Designing a nanobody against Plasmodium co-chaperone HscB

The target is the Plasmodium co-chaperone HscB C-terminal oligomerisation domain-containing protein.

Target sequence: MSPSTLRPISKIPEEENLEDSEFLAEIVQVNEQIGDPEANITLMTKEYQDKYEDHIEKIKLHFDEGNFEDILKALKKLKFINRILDRLQNV

Starting nanobody, numbered sequentially along the chain: QVQLQESGGGLVQAGSSLRLACAATGSTDGIDSMGWYRQAPGKQRGMVAIISTRFGTAYADSVKGRFTISRDNAKNTVYLQMNSLKPEDTATYYCHALSDDGGDPYSEGIDYWGQGTQVTVSS

This is the structural model for those sequences.
């Protein structure tokens, strides 16, 4: 279905490949870890800042090599990483 | 809900310029990024340019140096300035927005698309 001819649709869970499921599981786990009083917030912040920069570089490098859907998936992953960084800043 | 309205397409000669606009209306506070994509008949839809509050802009190599994406936050409008147009730029150009899904931190967000605007570049 072409997105250009459709009205916006309601939220639909995207059952992606195994890689996407592993990413979402990581997001849930790290969000739980941030709340742990023993969490190393400084280390987690550095790890996710590095992931953020890596993800941006991948998007820029693969702009012409990636298909439309791969770029949209990458933007959605960046969105989750941004949310984690925002939480880490507010601990 | 977000609605996207493209404008500015048309038929022009090679070497000409066009400026596309995409106005976003509705629940726009949650918009994370906006971009332009294009599709010619018989080809896959491809990226043209993206603008994001966090990482700035990115462009397809085929348009670097010729196209510029910009945003007017007060109007919630994104522009694509297209200079030095070539026949291979002929396509339907679609505006895209990625928006939050009601603030759910575990949501992938919602893709919104415009109806498309035709750009035809003749030699």
């Amino acid at each position: 279905m072409s997105p250009s001819t459709l009205r916006p649709i309601s939220k639909i869970p995207e059952e992606e490949n195994l890689e996407d499921s592993e990413f979402l599981a990581e997001i849930v786990q790290v969000n739980e870890q941030i709340g742990d009083p023993e969490a190393n917030i400084t280390l987690m912040t550095k790890e996710y800042q590095d992931k953020y920069e890596d993800h941006i570089e991948k998007i820029k490098l693969h702009f012409d090599e990636g298909n439309f859907e791969d770029i949209l998936k990458a933007l959605k992953k960046l969105k989750f990483i941004n949310r984690i960084l925002d939480r880490l800043q507010n601990v | 809900q977000v609605q996207l309205q493209e404008s500015g397409g048309g038929l022009v000669q090679a070497g000409s310029s066009l400026r596309l606009a995409c106005a976003a209306t509705g629940s726009t506070d949650g918009i994370d990024s906006m971009g332009w994509y294009r599709q010619a008949p018989g080809k896959q839809r491809g990226m043209v340019a993206i603008i994001s509050t966090r990482f700035g802009t990115a462009y397809a190599d085929s348009v670097k140096g010729r196209f510029t994406i910009s945003r007017d936050n007060a109007k919630n409008t994104v522009y694509l300035q297209m200079n030095s147009l070539k026949p291979e730029d002929t396509a339907t150009y679609y505006c895209h927005a990625l928006s939050d899904d009601g603030g759910d931190p575990y949501s992938e967000g919602i893709d919104y698309w415009g109806q498309g605007t035709q750009v035809t570049v003749s030699s």

All structures and effects on binding described here are computed predictions, not measurements.

1. What happens when F55V in CDR2 is combined with P105E in CDR3? The nanobody's Phe55 rests against the target's Ile56, Leu75 and Leu78, while Pro105 makes a backbone hydrogen bond to the target's Arg83. The pair is predicted to be neutral, and the starting sequence remains the working design. The pose shifts, Val55 keeps only Ile56, and Glu105 hardly engages. A new backbone hydrogen bond between Ser107 and target Lys79 may offset the losses.

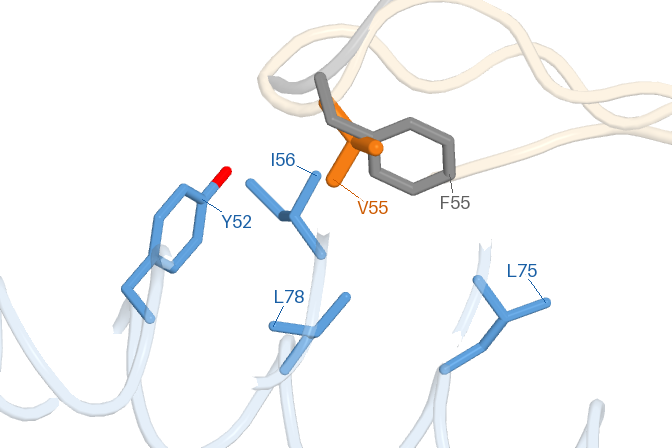
F55V beside target Tyr52, Ile56, Leu75 and Leu78, with the old side chain gray, the new one orange and target residues blue. In every panel, a dashed line is a polar contact in that particular model; only those that persist from model to model count as bonds in the text.

2. How does CDR3 respond to P105Y with E108Q? Pro105 has its backbone bond to target Arg83, and Glu108 lies against target Phe80. Together the substitutions are predicted to stabilize the complex, and both enter the working design. Tyr105 keeps the bond and adds contact with target Asn31 and Arg83, while Gln108 stays on Phe80. A larger contact surface or the removal of charge beside an aromatic ring could be responsible.

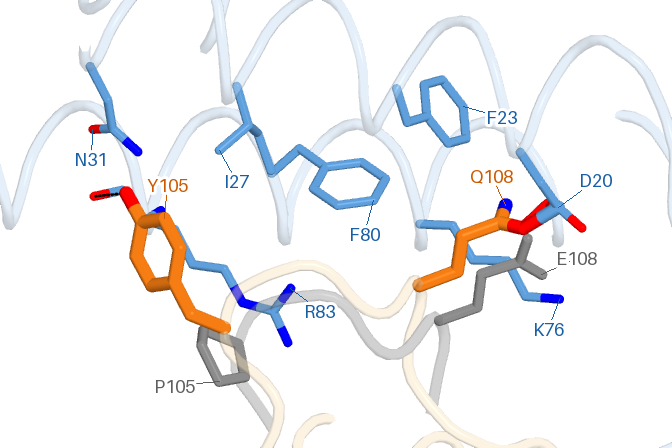
P105Y and E108Q near target Ile27, Asn31, Phe80 and Arg83.

3. What does G109P do in the same loop? Gly109 only grazes target Lys79. Proline is predicted to be beneficial and is carried forward. It nestles against target Lys76, Lys79 and Phe80, and neighboring Gln108 now reaches target Asn17 and Leu18, hydrogen bonding to the latter's backbone. Although Tyr105 and Tyr106 give up some packing, the ring probably fills space and steadies the loop.

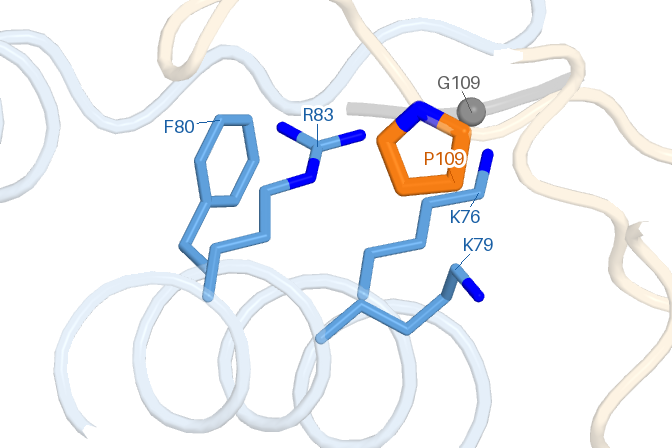
G109P with target Lys76, Lys79, Phe80 and Arg83.

4. What follows from pairing P109D with D111V in CDR3? Pro109 sits against target Lys76, Lys79 and Phe80; Asp111 forms a salt bridge with Lys76 but lies near the like-charged target Glu16. This design is predicted to be severely damaging and is set aside. Asp109 pairs with Lys79, but Val111 makes little contact, the pose moves, and Tyr105 loses its backbone bond to target Arg83. The new salt bridge apparently cannot replace the proline's packing and the polar contact at 111.

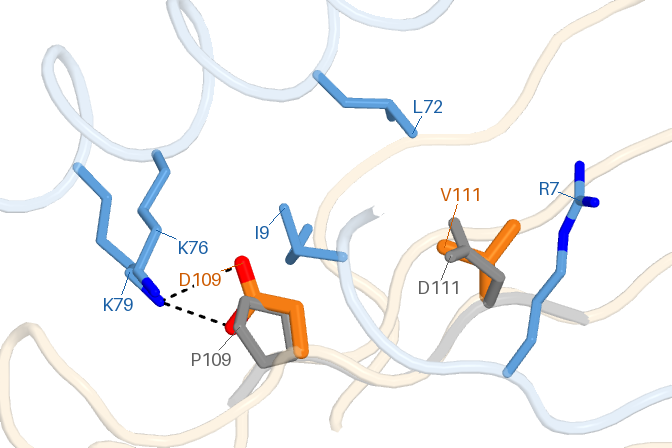
P109D and D111V near target Arg7, Lys76 and Lys79, with the old binder laid onto the new pose.

5. How do D32E in CDR1 and I110L in CDR3 compare with the working design? Asp32 has a salt bridge to target Lys79, and Ile110 brushes target Lys11. The predicted effect is neutral, so neither is kept. Glu32 preserves the bridge and adds some packing, while Leu110 has no lasting target contact. Both conservative changes seem to leave the chemistry much as it was.

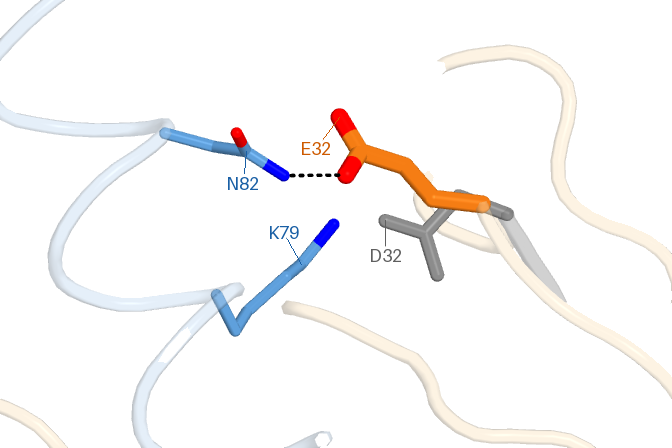
D32E beside target Lys79 and Asn82.

6. What is the effect of Q108M? In CDR3, Gln108 contacts target Asn17 and Leu18 and hydrogen bonds to the Leu18 backbone. Methionine is predicted to be tolerated, without a gain, and glutamine stays. Met108 lies instead against target Glu15, Lys76 and Phe80, apparently trading a polar contact for packing of similar value.

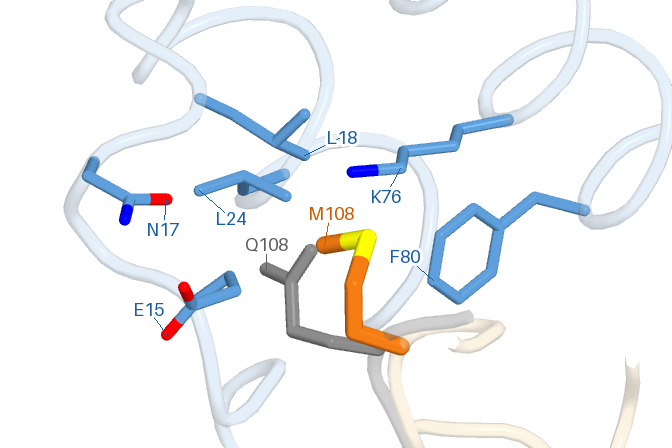
Q108M among target Glu15, Asn17, Leu18, Lys76 and Phe80.

7. What does F55I change in CDR2? Phe55 covers the target's hydrophobic Ile56, Leu75 and Leu78. The substitution is predicted to be neutral and is not adopted. Ile55 keeps Leu78 and picks up target Ile59 and Lys60, suggesting that this patch does not require an aromatic ring.

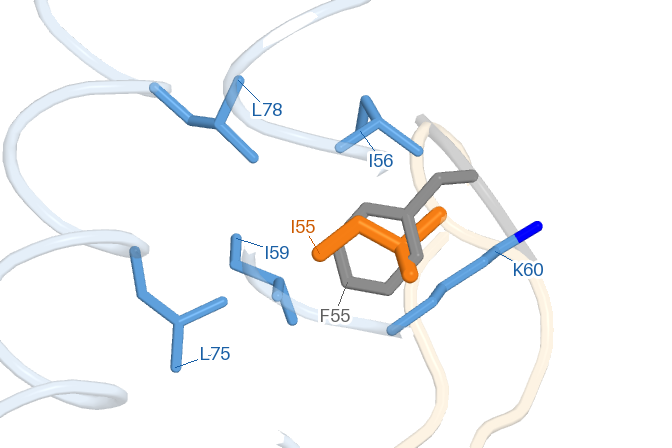
F55I with target Ile56, Ile59, Lys60, Leu75 and Leu78.

8. What happens when D100N and D111N turn CDR3 acids into amides? Asp100 touches target Lys79 and forms a salt bridge with Arg83; Asp111 pairs with target Lys76, close to Glu16. The combination is predicted to destabilize the complex greatly and is dropped. No reliable pose emerges, so new contacts cannot be described. Losing both charges opposite a basic stretch of helix is a plausible cause.

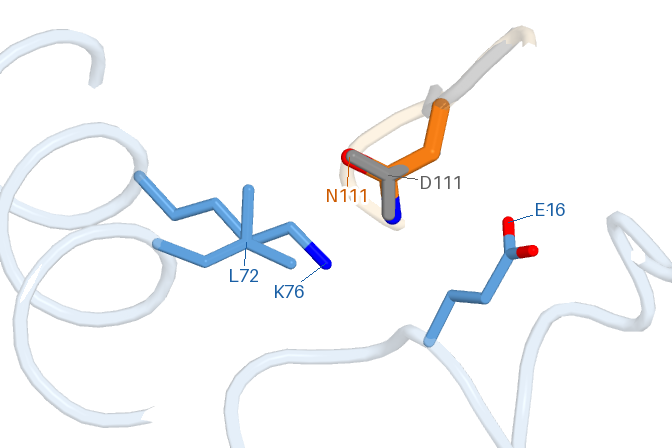
D111N near target Glu16, Leu72 and Lys76, with the variant laid onto the earlier design's pose.

9. How does D111N fare alongside S33T in CDR1? Ser33 has no persistent target contact, and Asp111 sits between the target's attracting Lys76 and repelling Glu16. This pair is predicted to be advantageous and joins the working design. Thr33 reaches target Leu75, Asn111 hydrogen bonds to Glu16, and framework Arg45 gains a salt bridge to target Glu14. Added packing and relieved repulsion may both help. The result also points to D100N as the likelier problem in design 8, though it is never tested alone.

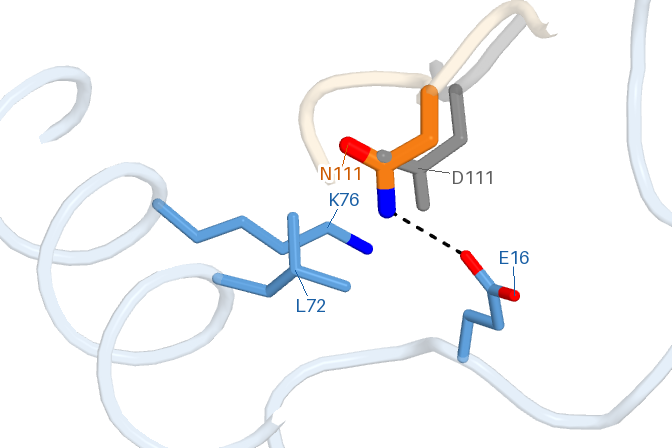
D111N with target Glu16, Leu72 and Lys76.

10. What comes of I50W in CDR2? Ile50 leans on target Phe63. Tryptophan is predicted to be deleterious, so isoleucine remains. Trp50 touches target Ile59 as well as Phe63, but framework Arg38 and Arg45 lose their salt bridges to target Glu65 and Glu14, and Met47 leaves target Phe68. The bulky ring may prevent the framework from seating closely.

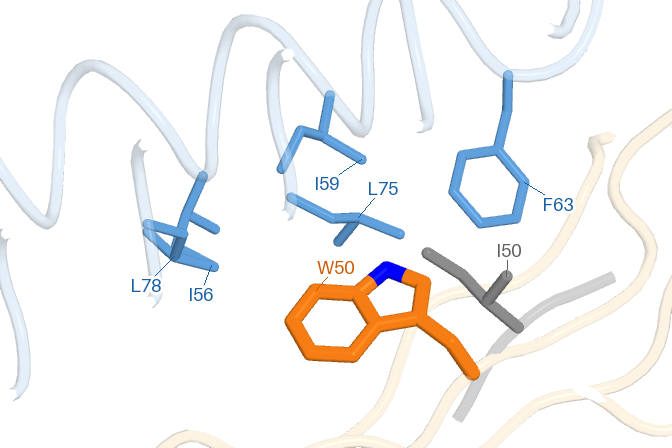
I50W among target Ile56, Ile59, Phe63, Leu75 and Leu78.

11. And what of Y105V in CDR3? Tyr105 makes a backbone bond to target Arg83 and lies along Arg87. The change is predicted to destabilize the complex and is not retained. Val105 keeps the bond and touches target Asn31 in place of Arg87, while the same framework salt bridges disappear. Valine's branching near the backbone might suit the loop poorly, but the local contacts offer no clear explanation.

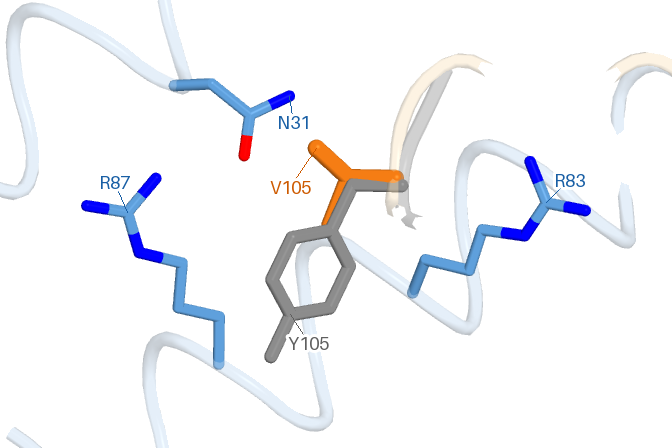
Y105V beside target Asn31, Arg83 and Arg87.

12. What does S52D do in CDR2? Ser52 makes no regular contact with the target. Aspartate is predicted to stabilize the complex and becomes part of the working design. Asp52 forms a salt bridge with target Lys79, which also gains a hydrogen bond from Thr33. Pairing this lysine with a nearby acid probably outweighs the framework contacts lost at target Asp64.

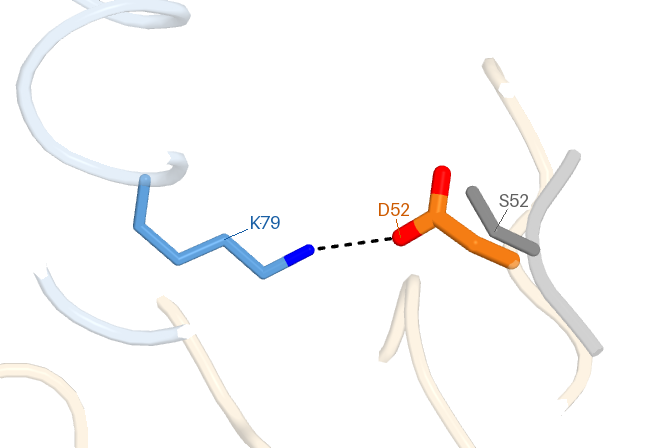
S52D beside target Lys79.

13. How does CDR2 respond to I50R with R54L? Ile50 rests on target Phe63 and Leu75, while Arg54 touches target Asn82 and forms a salt bridge with Asp86. The substitutions are predicted to be highly damaging, and the working design stands. The complex has no dependable pose. Placing a charge on a hydrophobic patch and removing a salt bridge could each be to blame.

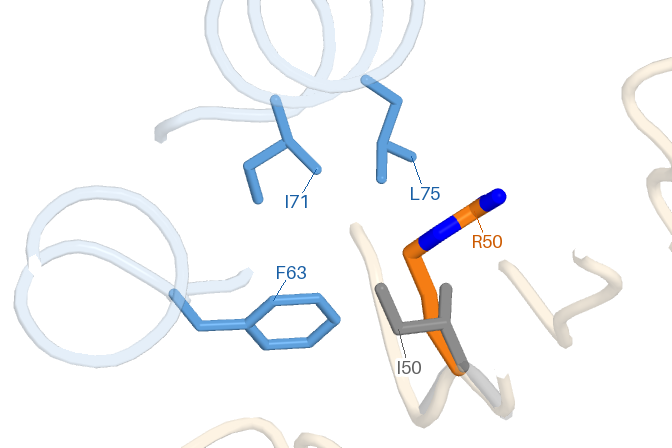
I50R near target Phe63, Ile71 and Leu75, with the variant laid onto the earlier design's pose.

14. What is the effect of D32G in CDR1? By now Asp32 only skims target Lys79. Glycine is predicted to be neutral and is not taken up. Its contact is just as faint, and with Asp52 serving the lysine, an acid at 32 seems dispensable.

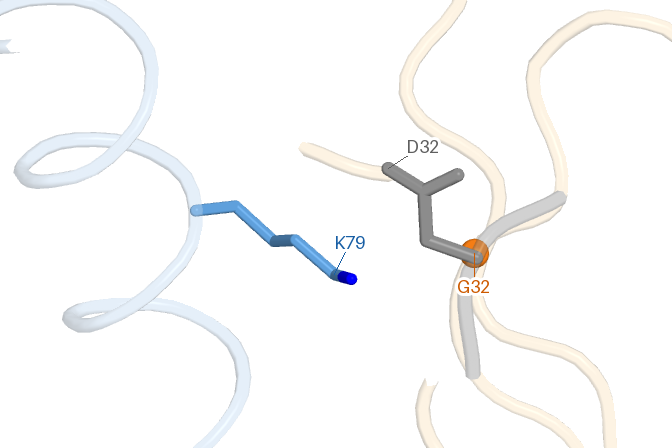
D32G near target Lys79.

15. What happens with L98S and Y105L together in CDR3? Leu98 fits against target Leu75, Lys76 and Lys79; Tyr105 contacts target Asn31 and Arg87, with its backbone bond to Arg83. The design is predicted to be strongly deleterious and is discarded. Leu105 preserves those contacts, whereas Ser98 scarcely reaches Lys79, and Thr33 and Ile50 both lose Leu75. This suggests that shrinking Leu98 undoes a hydrophobic cluster, although the substitutions are not tested separately.

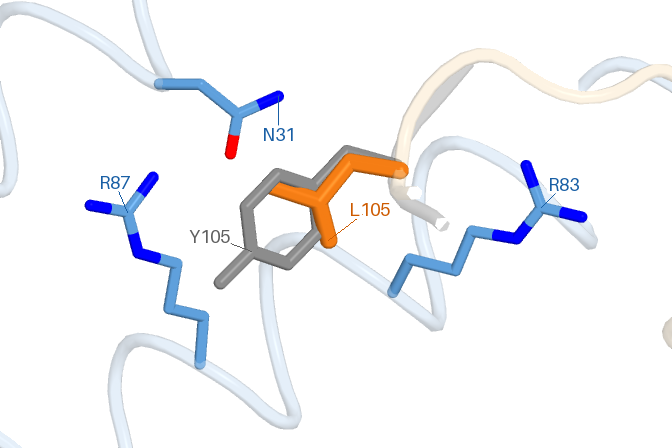
Y105L with target Asn31, Arg83 and Arg87.

16. How do Y59H in CDR2 and D104E in CDR3 affect the interface? Tyr59 lightly touches target Phe63, as Asp104 does target Arg83. Both together are predicted to be tolerated, with no advantage, and are left out. The new residues remain peripheral, which probably explains the unchanged outcome despite some reshuffled packing at Tyr105 and Tyr106.

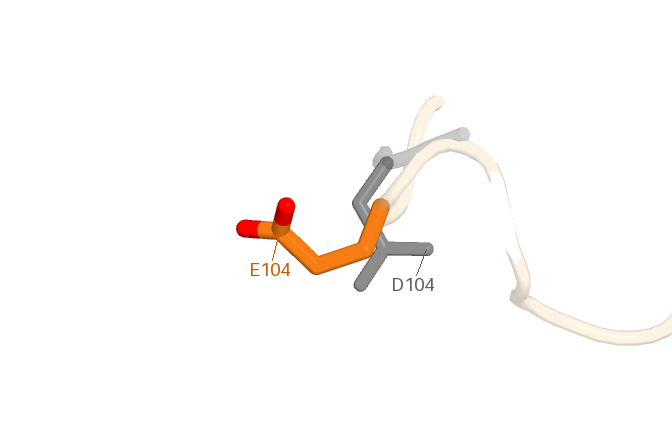
D104E, with no target residue close enough to be drawn.

17. What does F55W do in CDR2? Phe55 now contacts target Ile56, Lys60, Leu75 and Leu78, with a backbone hydrogen bond to Lys60. The prediction is neutral, and phenylalanine stays. Trp55 keeps Ile56, Lys60 and Leu78 but loses Leu75 and the bond. This site appears to accept hydrophobic side chains of varied size.

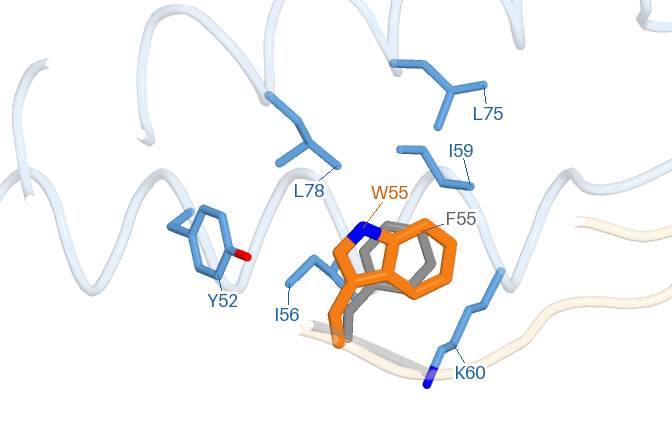
F55W among target Ile56, Lys60, Leu75 and Leu78.

18. What results from I50V in CDR2 with Y105N in CDR3? Ile50 touches target Phe63 and Leu75; Tyr105 meets target Asn31, Arg83 and Arg87. The pair is predicted to leave the complex about as stable and is not carried forward. Val50 keeps Phe63, and Asn105 keeps Asn31 and the backbone bond to Arg83, which may suffice. Since Val105 has the same contacts in design 11, losing Arg87 alone is unlikely to explain that earlier result.

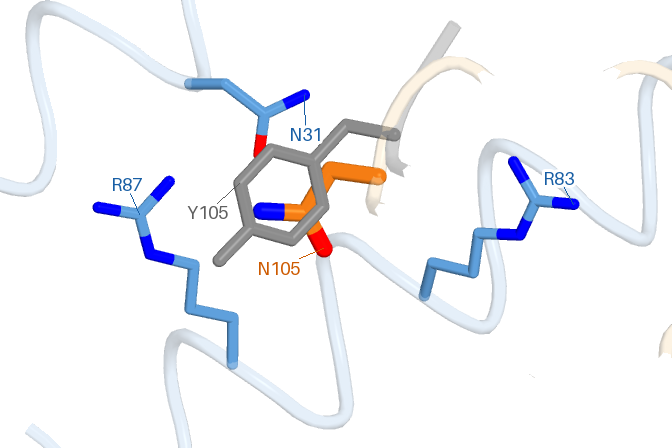
Y105N beside target Asn31, Arg83 and Arg87.

19. How does Y59I fare in CDR2? Tyr59 has only glancing contact with target Phe63. Isoleucine is predicted to be neutral, leaving the working design unchanged. It is equally marginal, so this side chain probably contributes little.

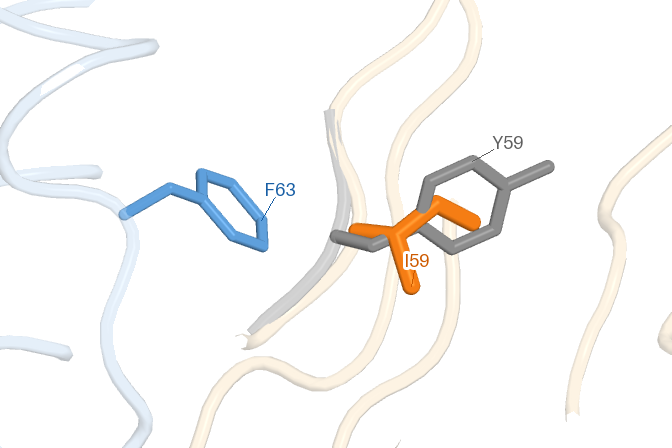
Y59I near target Phe63.

Design 12 is the best overall, carrying S33T, S52D, P105Y, E108Q, G109P and D111N. It is predicted to form a far more stable complex than the starting nanobody, with moderate confidence in the interface.

Final sequence: QVQLQESGGGLVQAGSSLRLACAATGSTDGIDTMGWYRQAPGKQRGMVAIIDTRFGTAYADSVKGRFTISRDNAKNTVYLQMNSLKPEDTATYYCHALSDDGGDYYSQPINYWGQGTQVTVSS

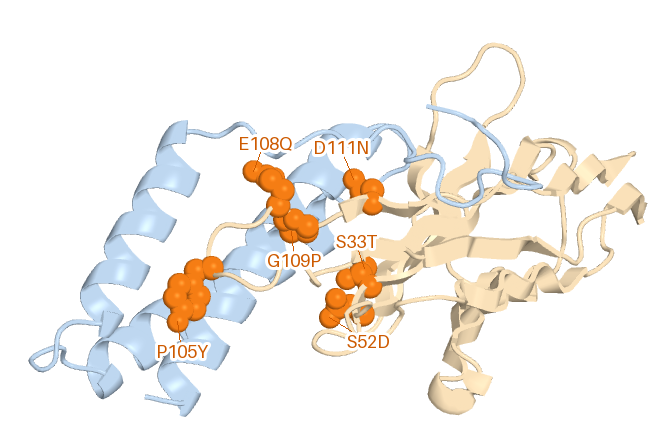
The whole final complex, with the target pale blue, the binder pale orange and side chains that differ from the start as orange spheres.

The predictions favor a binder that covers the target's hydrophobic surface around Phe63, Phe68, Leu72, Leu75 and Leu78. The nanobody does this with framework Tyr37, Met47 and Trp113, a compact aliphatic residue at 50, a hydrophobic one at 55, and Leu98. Along the target's basic helix, they favor Pro109 against Lys76, Lys79 and Phe80, and acids at 52 and probably 100 facing Lys79 and Arg83. Arg54 complements target Asp86, a neutral amide at 111 appears to suit the space near target Glu16, and Tyr105 supplies packing and a backbone bond to Arg83.

Binder positions 32, 59, 104, 108 and 110 tolerate the changes tried in the working design without further gain. The predictions argue against tryptophan at 50 and valine at 105. Less certainly, because these changes come in pairs, they discourage a charge at 50, a small polar residue at 98, valine at 111, and the loss of Arg54, Asp100 or Pro109.